# Side-chain changes in a minibinder against a DUF1330 protein

The target was a DUF1330 domain-containing protein from Rhodobacterales.

Target sequence: MSDTNPVYMIVMLEIDDMPTFFEDYANPLQAIHARHGVEVLAATPAPTVLEGDYTKSFTVLLKFASAEVHAEWWADPDYQPLRKRRHELTNTDTSLAMVVPTFTP

Starting binder sequence: SIRELIASADGWPRVFAIAAVDLIRRLRRSGPRSDRAARDRRRLRAILRMVRKWSPRQRELARAAIEQVRAEQ

Predicted structure:
Amino acid sequence: MSDTNPVYMIVMLEIDDMPTFFEDYANPLQAIHARHGVEVLAATPAPTVLEGDYTKSFTVLLKFASAEVHAEWWADPDYQPLRKRRHELTNTDTSLAMVVPTFTP
Amino acid sequence: SIRELIASADGWPRVFAIAAVDLIRRLRRSGPRSDRAARDRRRLRAILRMVRKWSPRQRELARAAIEQVRAEQ
């Protein structure tokens, strides 16, 4: 778990009230990202869908320096109220969030 | 250029300005019959509602970016 390989978090959110989501969650989250060195590699409300029926409102790709950094960010006490707010503002049954490792064949 | 106008925006307004530009360009290429054109129009409307709540400066930057894309024809 102290591996220095990055991990990536892929987030696909269904959001009904985009302005409130950004005001209450995405904007204040940026300080927590900075604290842990989290990189937002990509973020868009309008991905180009090449195949399949992708209907989510917002798509984000994050980079963490390691799995340990991701765990520290996820457990940050300041993140917990933001995470609860995100769950209130999104459809958690249809939203997806996952962490994937660096490809090291 | 559009890149220069978008680069003058900061934070989330820049993200949404880029998305709006991308959607307008896609809608021009796709024709009105595309199954995805209706979804892209809905997404563009949602972005435009988001823009209305921004500061006057941010709204000006977003409007300028959209006008530049429309003028590309």

Every structure and binding outcome described here was computed rather than measured.

## Trial 1: Arg39→Gln/Ile47→Val/Met50→Leu

If Arg39→Gln/Ile47→Val/Met50→Leu was introduced, the binder was predicted to bind about as well as the starting design. All three positions lay in the binder's third helix. Gln39 gave up arginine's salt bridge to target Asp53 but still rested on target Thr55. Val47 met target Pro45 as isoleucine had, and Leu50 took over methionine's contacts with target Met18, Pro19 and Phe22. The similar nonpolar side chains appeared to preserve the packing, but the changes were not kept.

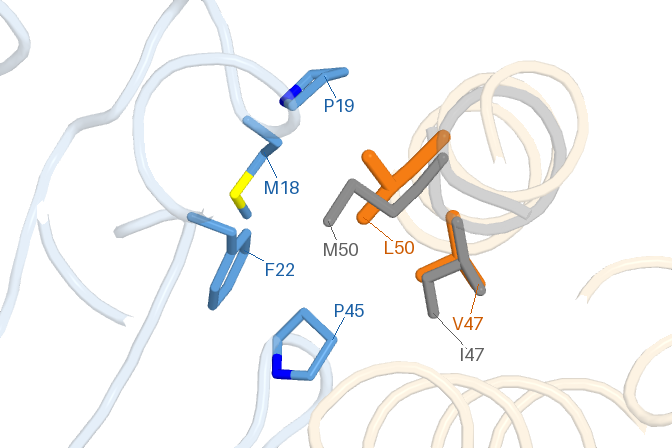
Met50→Leu and Ile47→Val near target Met18, Pro19, Phe22 and Pro45, with old side chains gray, new ones orange and target residues blue. Dashes in these pictures mark polar contacts in a single prediction; some don't hold up in repeat predictions, and the text doesn't count them.

## Trial 2: Arg36→Phe

Once Arg36→Phe was in the sequence, predicted affinity was lower, and the change was dropped. Arg36, in the binder's third helix, had donated a hydrogen bond to the backbone of target Val49. Phenylalanine cannot make that bond, and it brought a rigid, nonpolar ring to a site facing a target loop. The variant could not be placed reliably on the target, so the contacts did not reveal the cause.

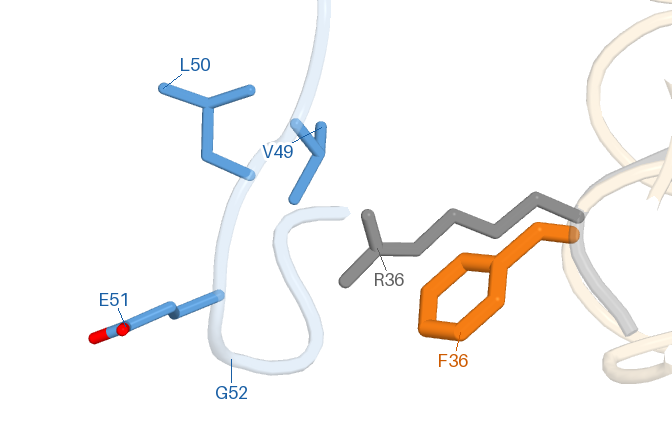
Arg36→Phe laid onto the earlier design's pose, beside target Val49, Leu50, Glu51 and Gly52.

## Trial 3: Lys53→Thr

It seemed from the prediction that Lys53→Thr left affinity for the target higher. Lysine and threonine both lay against target Pro19 from the binder's third helix, so the contacts alone did not explain the gain. A short, uncharged side chain may have suited the nonpolar proline ring better than a long, flexible, charged one. This variant became the best design so far.

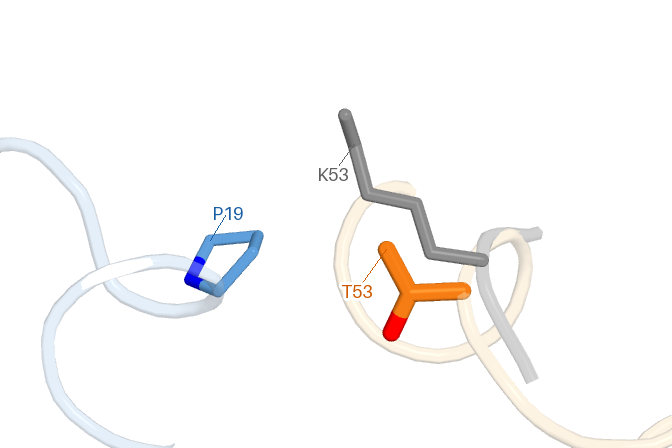
Lys53→Thr beside target Pro19.

## Trial 4: Trp12→Phe

The Trp12→Phe variant was predicted to lose affinity for the target. From the binder's second helix, Trp12 had spanned target Phe22 and Ala26 on the helical side of the site and Ala43 and Phe58 on the strands. Phe12 held the helical contacts and added target Gln30, but no longer reached the strands. The larger indole ring was probably needed to bridge these surfaces, and tryptophan stayed.

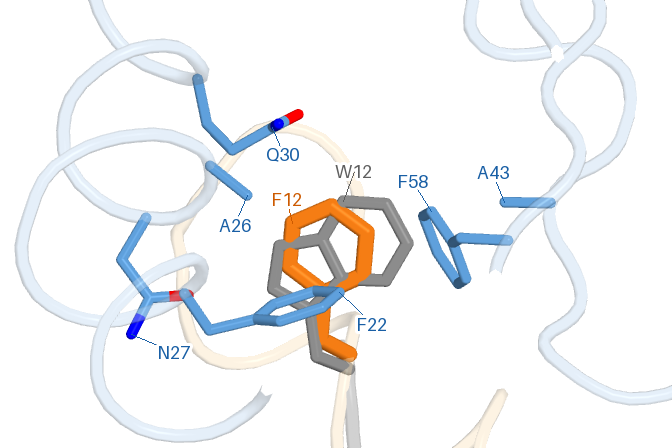
Trp12→Phe among target Phe22, Ala26, Asn27, Gln30, Ala43 and Phe58.

## Trial 5: Trp12→Tyr/Phe16→Leu/Arg26→Ile

Trp12→Tyr/Phe16→Leu/Arg26→Ile in the binder, compared with the best design so far, produced far looser predicted binding. Beside Trp12 on the second helix, Phe16 had nestled among target Met18, Phe22, Pro45 and Phe58. Further along, Arg26 had hydrogen-bonded to target Thr48 and the backbone of Ala46 and Pro47.

No dependable complex emerged, and the variant was discarded. Shrinking both aromatic residues and removing arginine's hydrogen-bond donors could each have hurt, but their shares could not be separated.

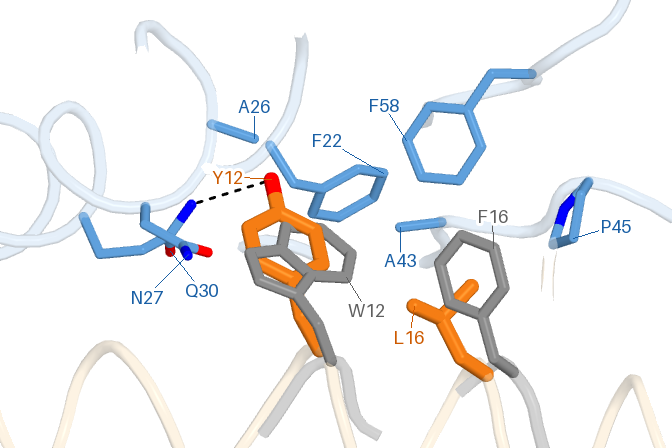
Trp12→Tyr and Phe16→Leu with target residues including Phe22, Ala43, Pro45 and Phe58.

## Trial 6: Phe16→Ile

When Phe16→Ile was modeled, the complex with the target was destabilized. Ile16 still touched target Pro45 but lost Met18, Phe22 and Phe58. New contacts from binder Ala9 to target Asn27 and from binder Trp12 to target Gln30 did not compensate. Being nonpolar was apparently not enough here, since a short, branched side chain could not cover the same surface as the flat ring. Phe16 was retained.

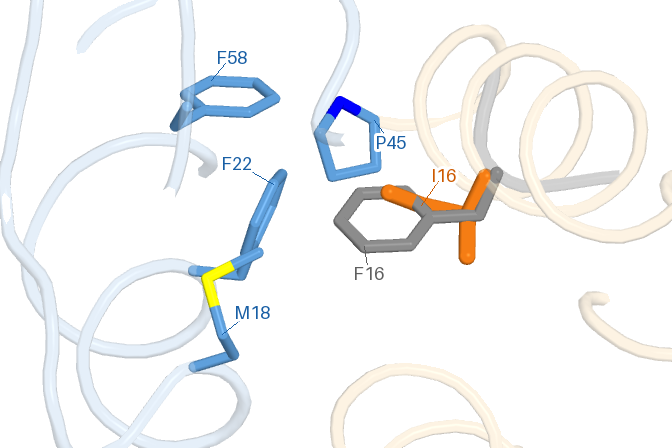
Phe16→Ile among target Met18, Phe22, Pro45 and Phe58.

## Trial 7: Trp12→Leu/Arg26→Ala/Arg36→Lys

If the binder carried Trp12→Leu/Arg26→Ala/Arg36→Lys, it was expected to bind far worse. Its placement on the target was uncertain, leaving only chemistry to go on. Leu12 lacked the broad ring that had bridged target Phe22 and Phe58, and Ala26 had no side-chain donor for the target loop at Ala46 to Thr48. Lys36 preserved the positive charge near target Val49, though with different hydrogen-bond geometry. No single change could be blamed, and none was kept.

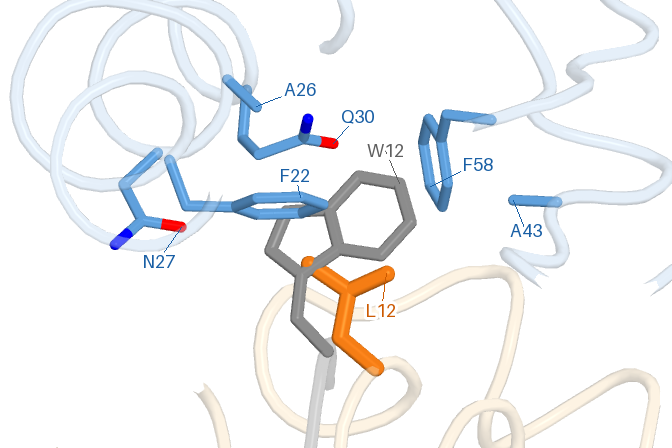
Trp12→Leu among target Phe22, Ala26, Asn27, Gln30, Ala43 and Phe58.

## Trial 8: Phe16→Leu/Arg36→Met/Ile47→Tyr

Once Phe16→Leu/Arg36→Met/Ile47→Tyr was in place, computed affinity was much lower. Leu16 removed the ring beside target Phe22 and Phe58, Met36 could not donate a hydrogen bond to target Val49, and Tyr47 added bulk where isoleucine had met target Pro45. A gap at one site and crowding at another were plausible, but there was no trustworthy structure to check this against. The set was rejected.

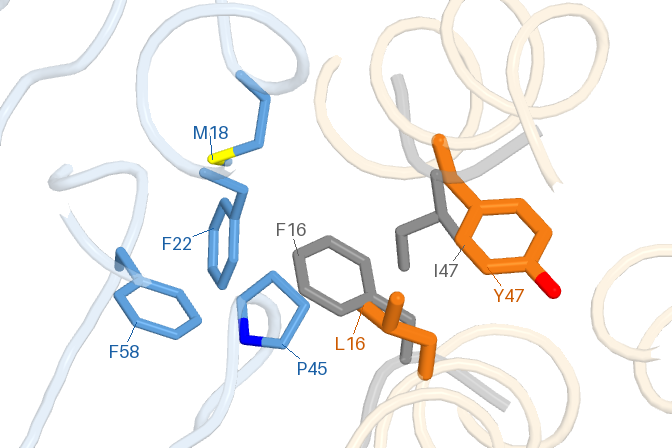
Phe16→Leu and Ile47→Tyr laid onto the earlier design's pose, near target Met18, Phe22, Pro45 and Phe58.

## Trial 9: Arg49→Glu

It appeared that Arg49→Glu left predicted affinity about where it was. Arg49, in the binder's third helix, had made no lasting contact with the target, and Glu49 only grazed target Pro19. Elsewhere, binder Ala9 picked up target Asn27 while binder Trp12 lost target Ala26. Reversing the charge probably mattered little because the position lay at the edge of the interface. Arginine stayed.

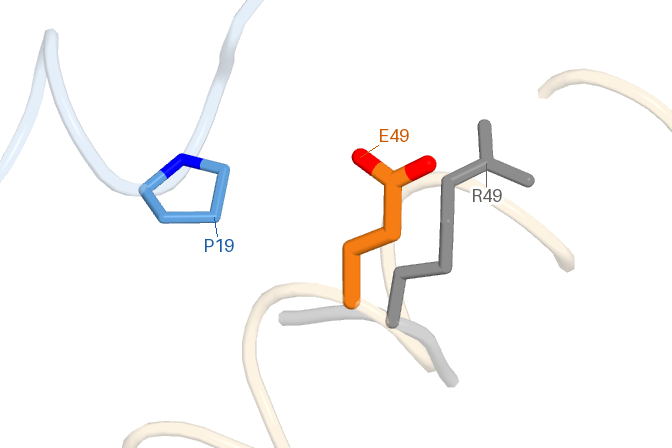
Arg49→Glu near target Pro19.

## Trial 10: Arg36→Glu

The Arg36→Glu variant was predicted to roughly keep the affinity of the best design so far, and it was not adopted. The hydrogen bond to the backbone of target Val49 disappeared, and Glu36 found no regular partner. That bond therefore looked dispensable, as did the positive charge. The loss with phenylalanine in trial 2 more likely reflected its bulky, nonpolar ring than the absence of arginine.

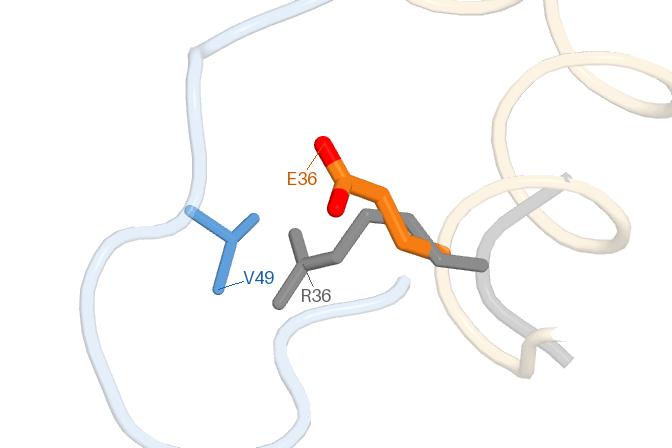
Arg36→Glu near target Val49.

## Trial 11: Leu23→Trp

Leu23→Trp, set against the best design so far, produced much looser binding in the prediction. Leu23, on the binder's second helix, had rested on Ala46 in a target loop. With tryptophan there, no convincing bound arrangement was found. The helix probably approached this small target residue too closely to leave room for an indole ring. Leucine was kept.

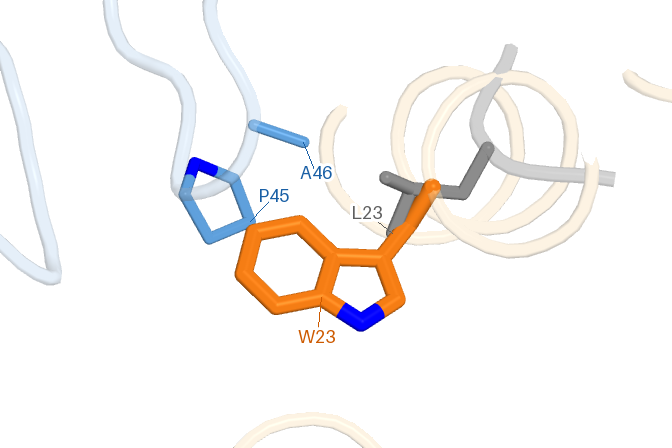
Leu23→Trp beside target Pro45 and Ala46.

## Trial 12: Val15→His/Arg26→Glu/Arg39→Tyr

When Val15→His/Arg26→Glu/Arg39→Tyr was modeled, the complex was greatly destabilized. His15 put a larger, polar ring on the binder's second helix where valine had touched target Ala43. Glu26 offered a negative charge to the backbone carbonyls of target Ala46 and Pro47, which need donors. Tyr39 could not form the salt bridge to target Asp53. Any of these might have contributed, as the bound geometry was unresolved, and all were dropped.

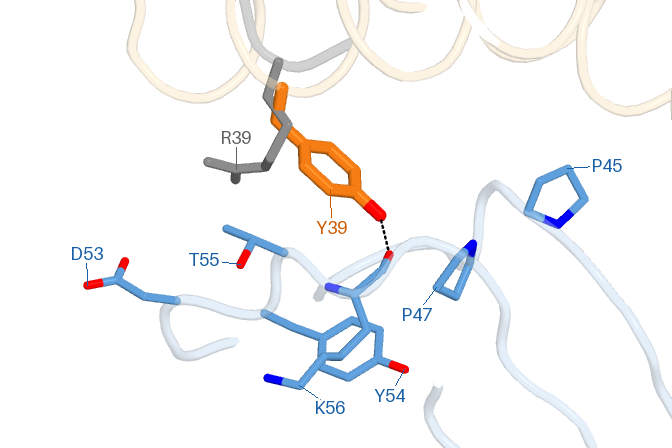
Arg39→Tyr with target residues including Asp53, Tyr54, Thr55 and Lys56.

## Trial 13: Phe16→Tyr

If Phe16→Tyr was made, the binder was predicted to bind far worse. The change added only a hydroxyl group, yet the binder could no longer be positioned with confidence. The nonpolar pocket of target Met18, Phe22, Pro45 and Phe58 probably offered that group neither space nor a hydrogen-bond partner. Together with the isoleucine result, this suggested a close fit to phenylalanine, which stayed.

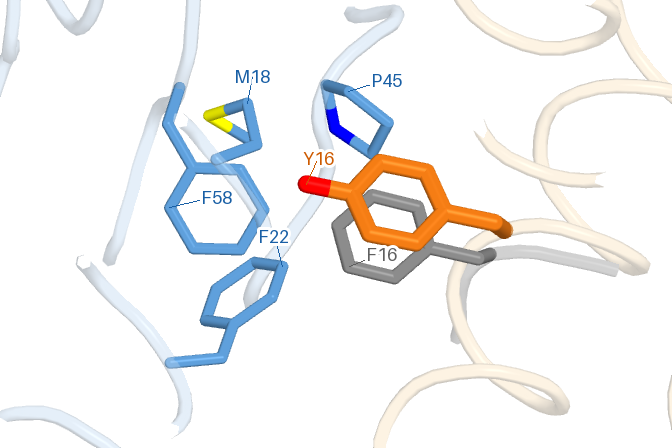
Phe16→Tyr among target Met18, Phe22, Pro45 and Phe58.

## Trial 14: Trp12→Ile

Once Trp12→Ile was in the sequence, expected affinity was far lower, and the change was set aside. The prediction gave no reliable structure, but isoleucine was presumably too small to reach from target Phe22 and Ala26 across to Ala43 and Phe58. Among the single changes at this position, phenylalanine had cost less, suggesting that a flat aromatic face preserved part of what tryptophan supplied.

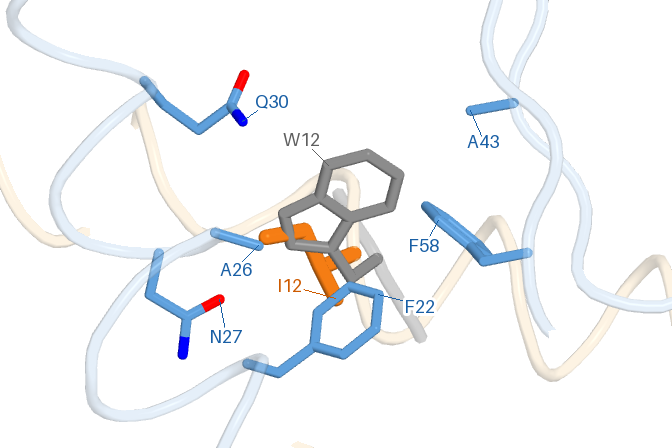
Trp12→Ile among target Phe22, Ala26, Asn27, Gln30, Ala43 and Phe58.

## Trial 15: Arg39→Leu

It seemed that Arg39→Leu left computed affinity higher. Leu39 kept the contact with target Thr55 and gave up the salt bridge to target Asp53, while binder Trp12 lost touch with target Ala26. A surface salt bridge often contributes little, because both charges are already well solvated by water. Leucine may have fitted the methyl group of Thr55 better than arginine or the polar glutamine of trial 1. The change joined Thr53 in the best design so far.

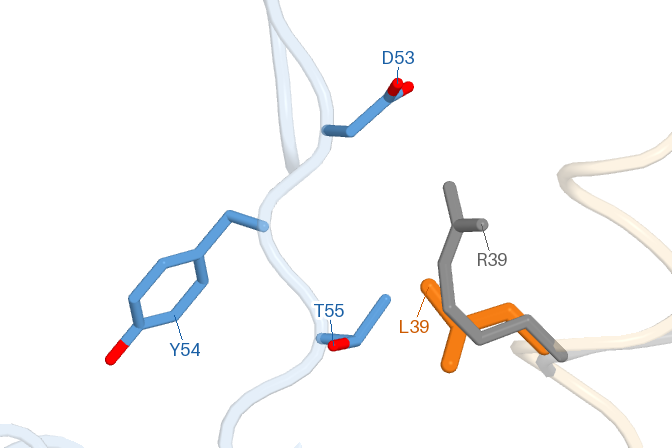
Arg39→Leu beside target Asp53, Tyr54 and Thr55.

## Trial 16: Trp12→His/Val15→Leu/Thr53→Ile

The Trp12→His/Val15→Leu/Thr53→Ile variant lost predicted affinity and was not kept. Trp12 had contacted target Phe22, Gln30, Ala43 and Phe58, whereas His12 held only Phe22. Position 15 switched from target Ala43 to Phe58, and Ile53 stayed on target Pro19. Binder Phe16 also lost target Phe58, and binder Arg43 lost target Ala46. Reduced packing at position 12 fitted the earlier results, although the larger Leu15 may also have displaced Phe16.

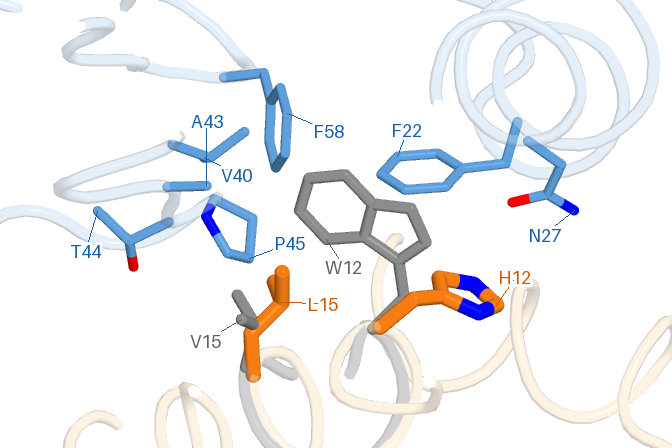
Trp12→His and Val15→Leu with target residues including Phe22, Ala43, Pro45 and Phe58.

## Trial 17: Ala38→Ile

Ala38→Ile in the binder, compared with the best design so far, produced roughly equivalent predicted binding. Neither side chain engaged the target consistently from this third-helix position, so the extra nonpolar bulk presumably had no target surface to bury. A contact appeared between binder Ala9 and target Asn27 without evident benefit, and alanine remained.

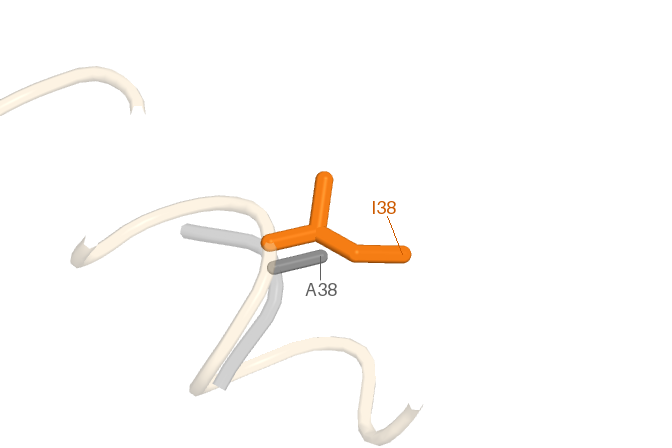
Ala38→Ile, with no target residue near enough to be drawn.

## Trial 18: Ser8→Gln/Asp22→Ser/Ile47→Val

When Ser8→Gln/Asp22→Ser/Ile47→Val was modeled, the complex was stabilized, and all three changes were carried forward. Binder positions 8 and 22, in the first and second helices, had no persistent target contact before or after. Val47 sat on target Pro45 as isoleucine had, and binder Arg43 lost its contact with target Ala46. These contacts did not explain the gain. An effect on the binder's own fold was possible, but no change could be credited individually.

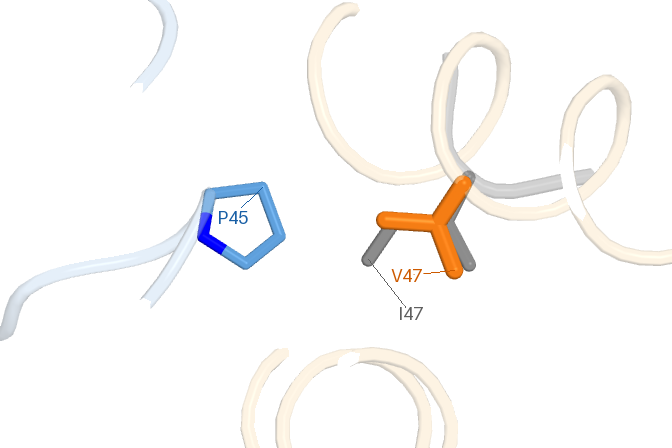
Ile47→Val beside target Pro45.

## Trial 19: Val21→Ala/Arg26→Ala/Arg36→Lys

If Val21→Ala/Arg26→Ala/Arg36→Lys was introduced, the binder was expected to bind far worse, and the set was discarded. Binder position 21, in the second helix, had no regular target partner in either form. Ala26 lost the hydrogen bonds to target Ala46, Pro47 and Thr48, and Lys36 lost both the hydrogen bond and the packing with target Val49. Since position 36 had tolerated glutamate, losing Arg26 was the likeliest cause, although it was never changed alone.

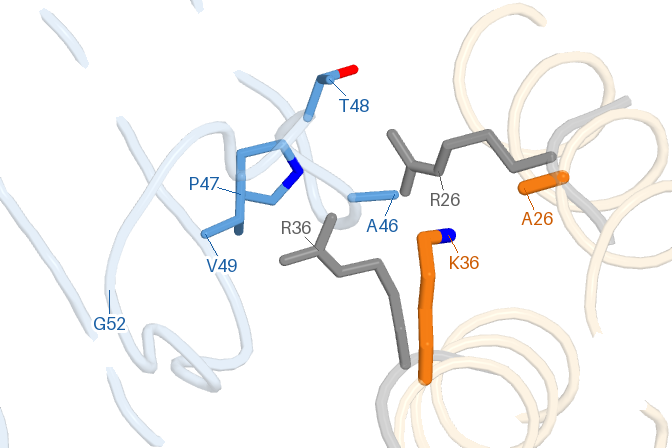
Arg26→Ala and Arg36→Lys beside target Ala46, Pro47, Thr48, Val49 and Gly52.

## The final design and what the target favored

The best design overall came from trial 18 and carried Ser8→Gln/Asp22→Ser/Arg39→Leu/Ile47→Val/Lys53→Thr. It was predicted to bind far better than the starting design, and its interface was modeled with confidence.

Final binder sequence: SIRELIAQADGWPRVFAIAAVSLIRRLRRSGPRSDRAALDRRRLRAVLRMVRTWSPRQRELARAAIEQVRAEQ

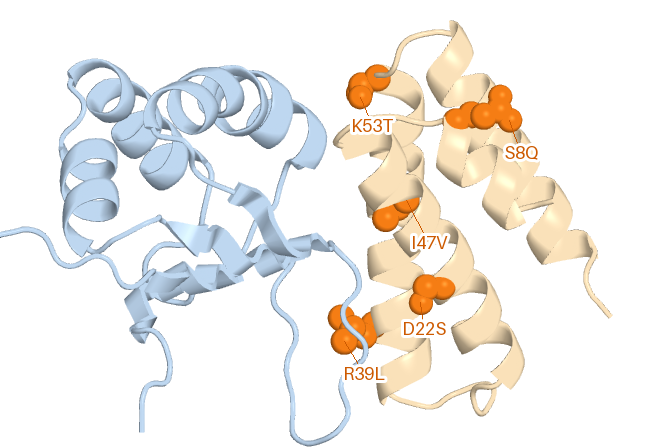
The whole final complex, with the target pale blue, the binder pale orange and the side chains that differ from the start as orange spheres.

The predictions favored an aromatic core on the binder's second helix, with Trp12 bridging target Phe22 to Ala43 and Phe58, and Phe16 filling the pocket of target Met18, Phe22, Pro45 and Phe58. Smaller nonpolar residues continued the interface, with binder Val15 on target Ala43, Ala19 and Val47 on target Pro45, Leu23 on target Ala46, and Met50 on target Met18, Pro19 and Phe22.

Along the target's loops, the predictions appeared to favor a long hydrogen-bond donor at binder position 26, though that evidence came only from combined changes. Binder Arg43 bonded to the backbone of target Tyr54 and Lys56 but was never varied, while the bond from binder Arg36 seemed optional. At binder positions 39 and 53, uncharged leucine against target Thr55 and threonine against target Pro19 were preferred to long, positive side chains.

In the binder, the predictions argued against a smaller residue at 12, a lost ring or added hydroxyl at 16, bulky aromatics at 23 or 36, and every tested combination that removed Arg26.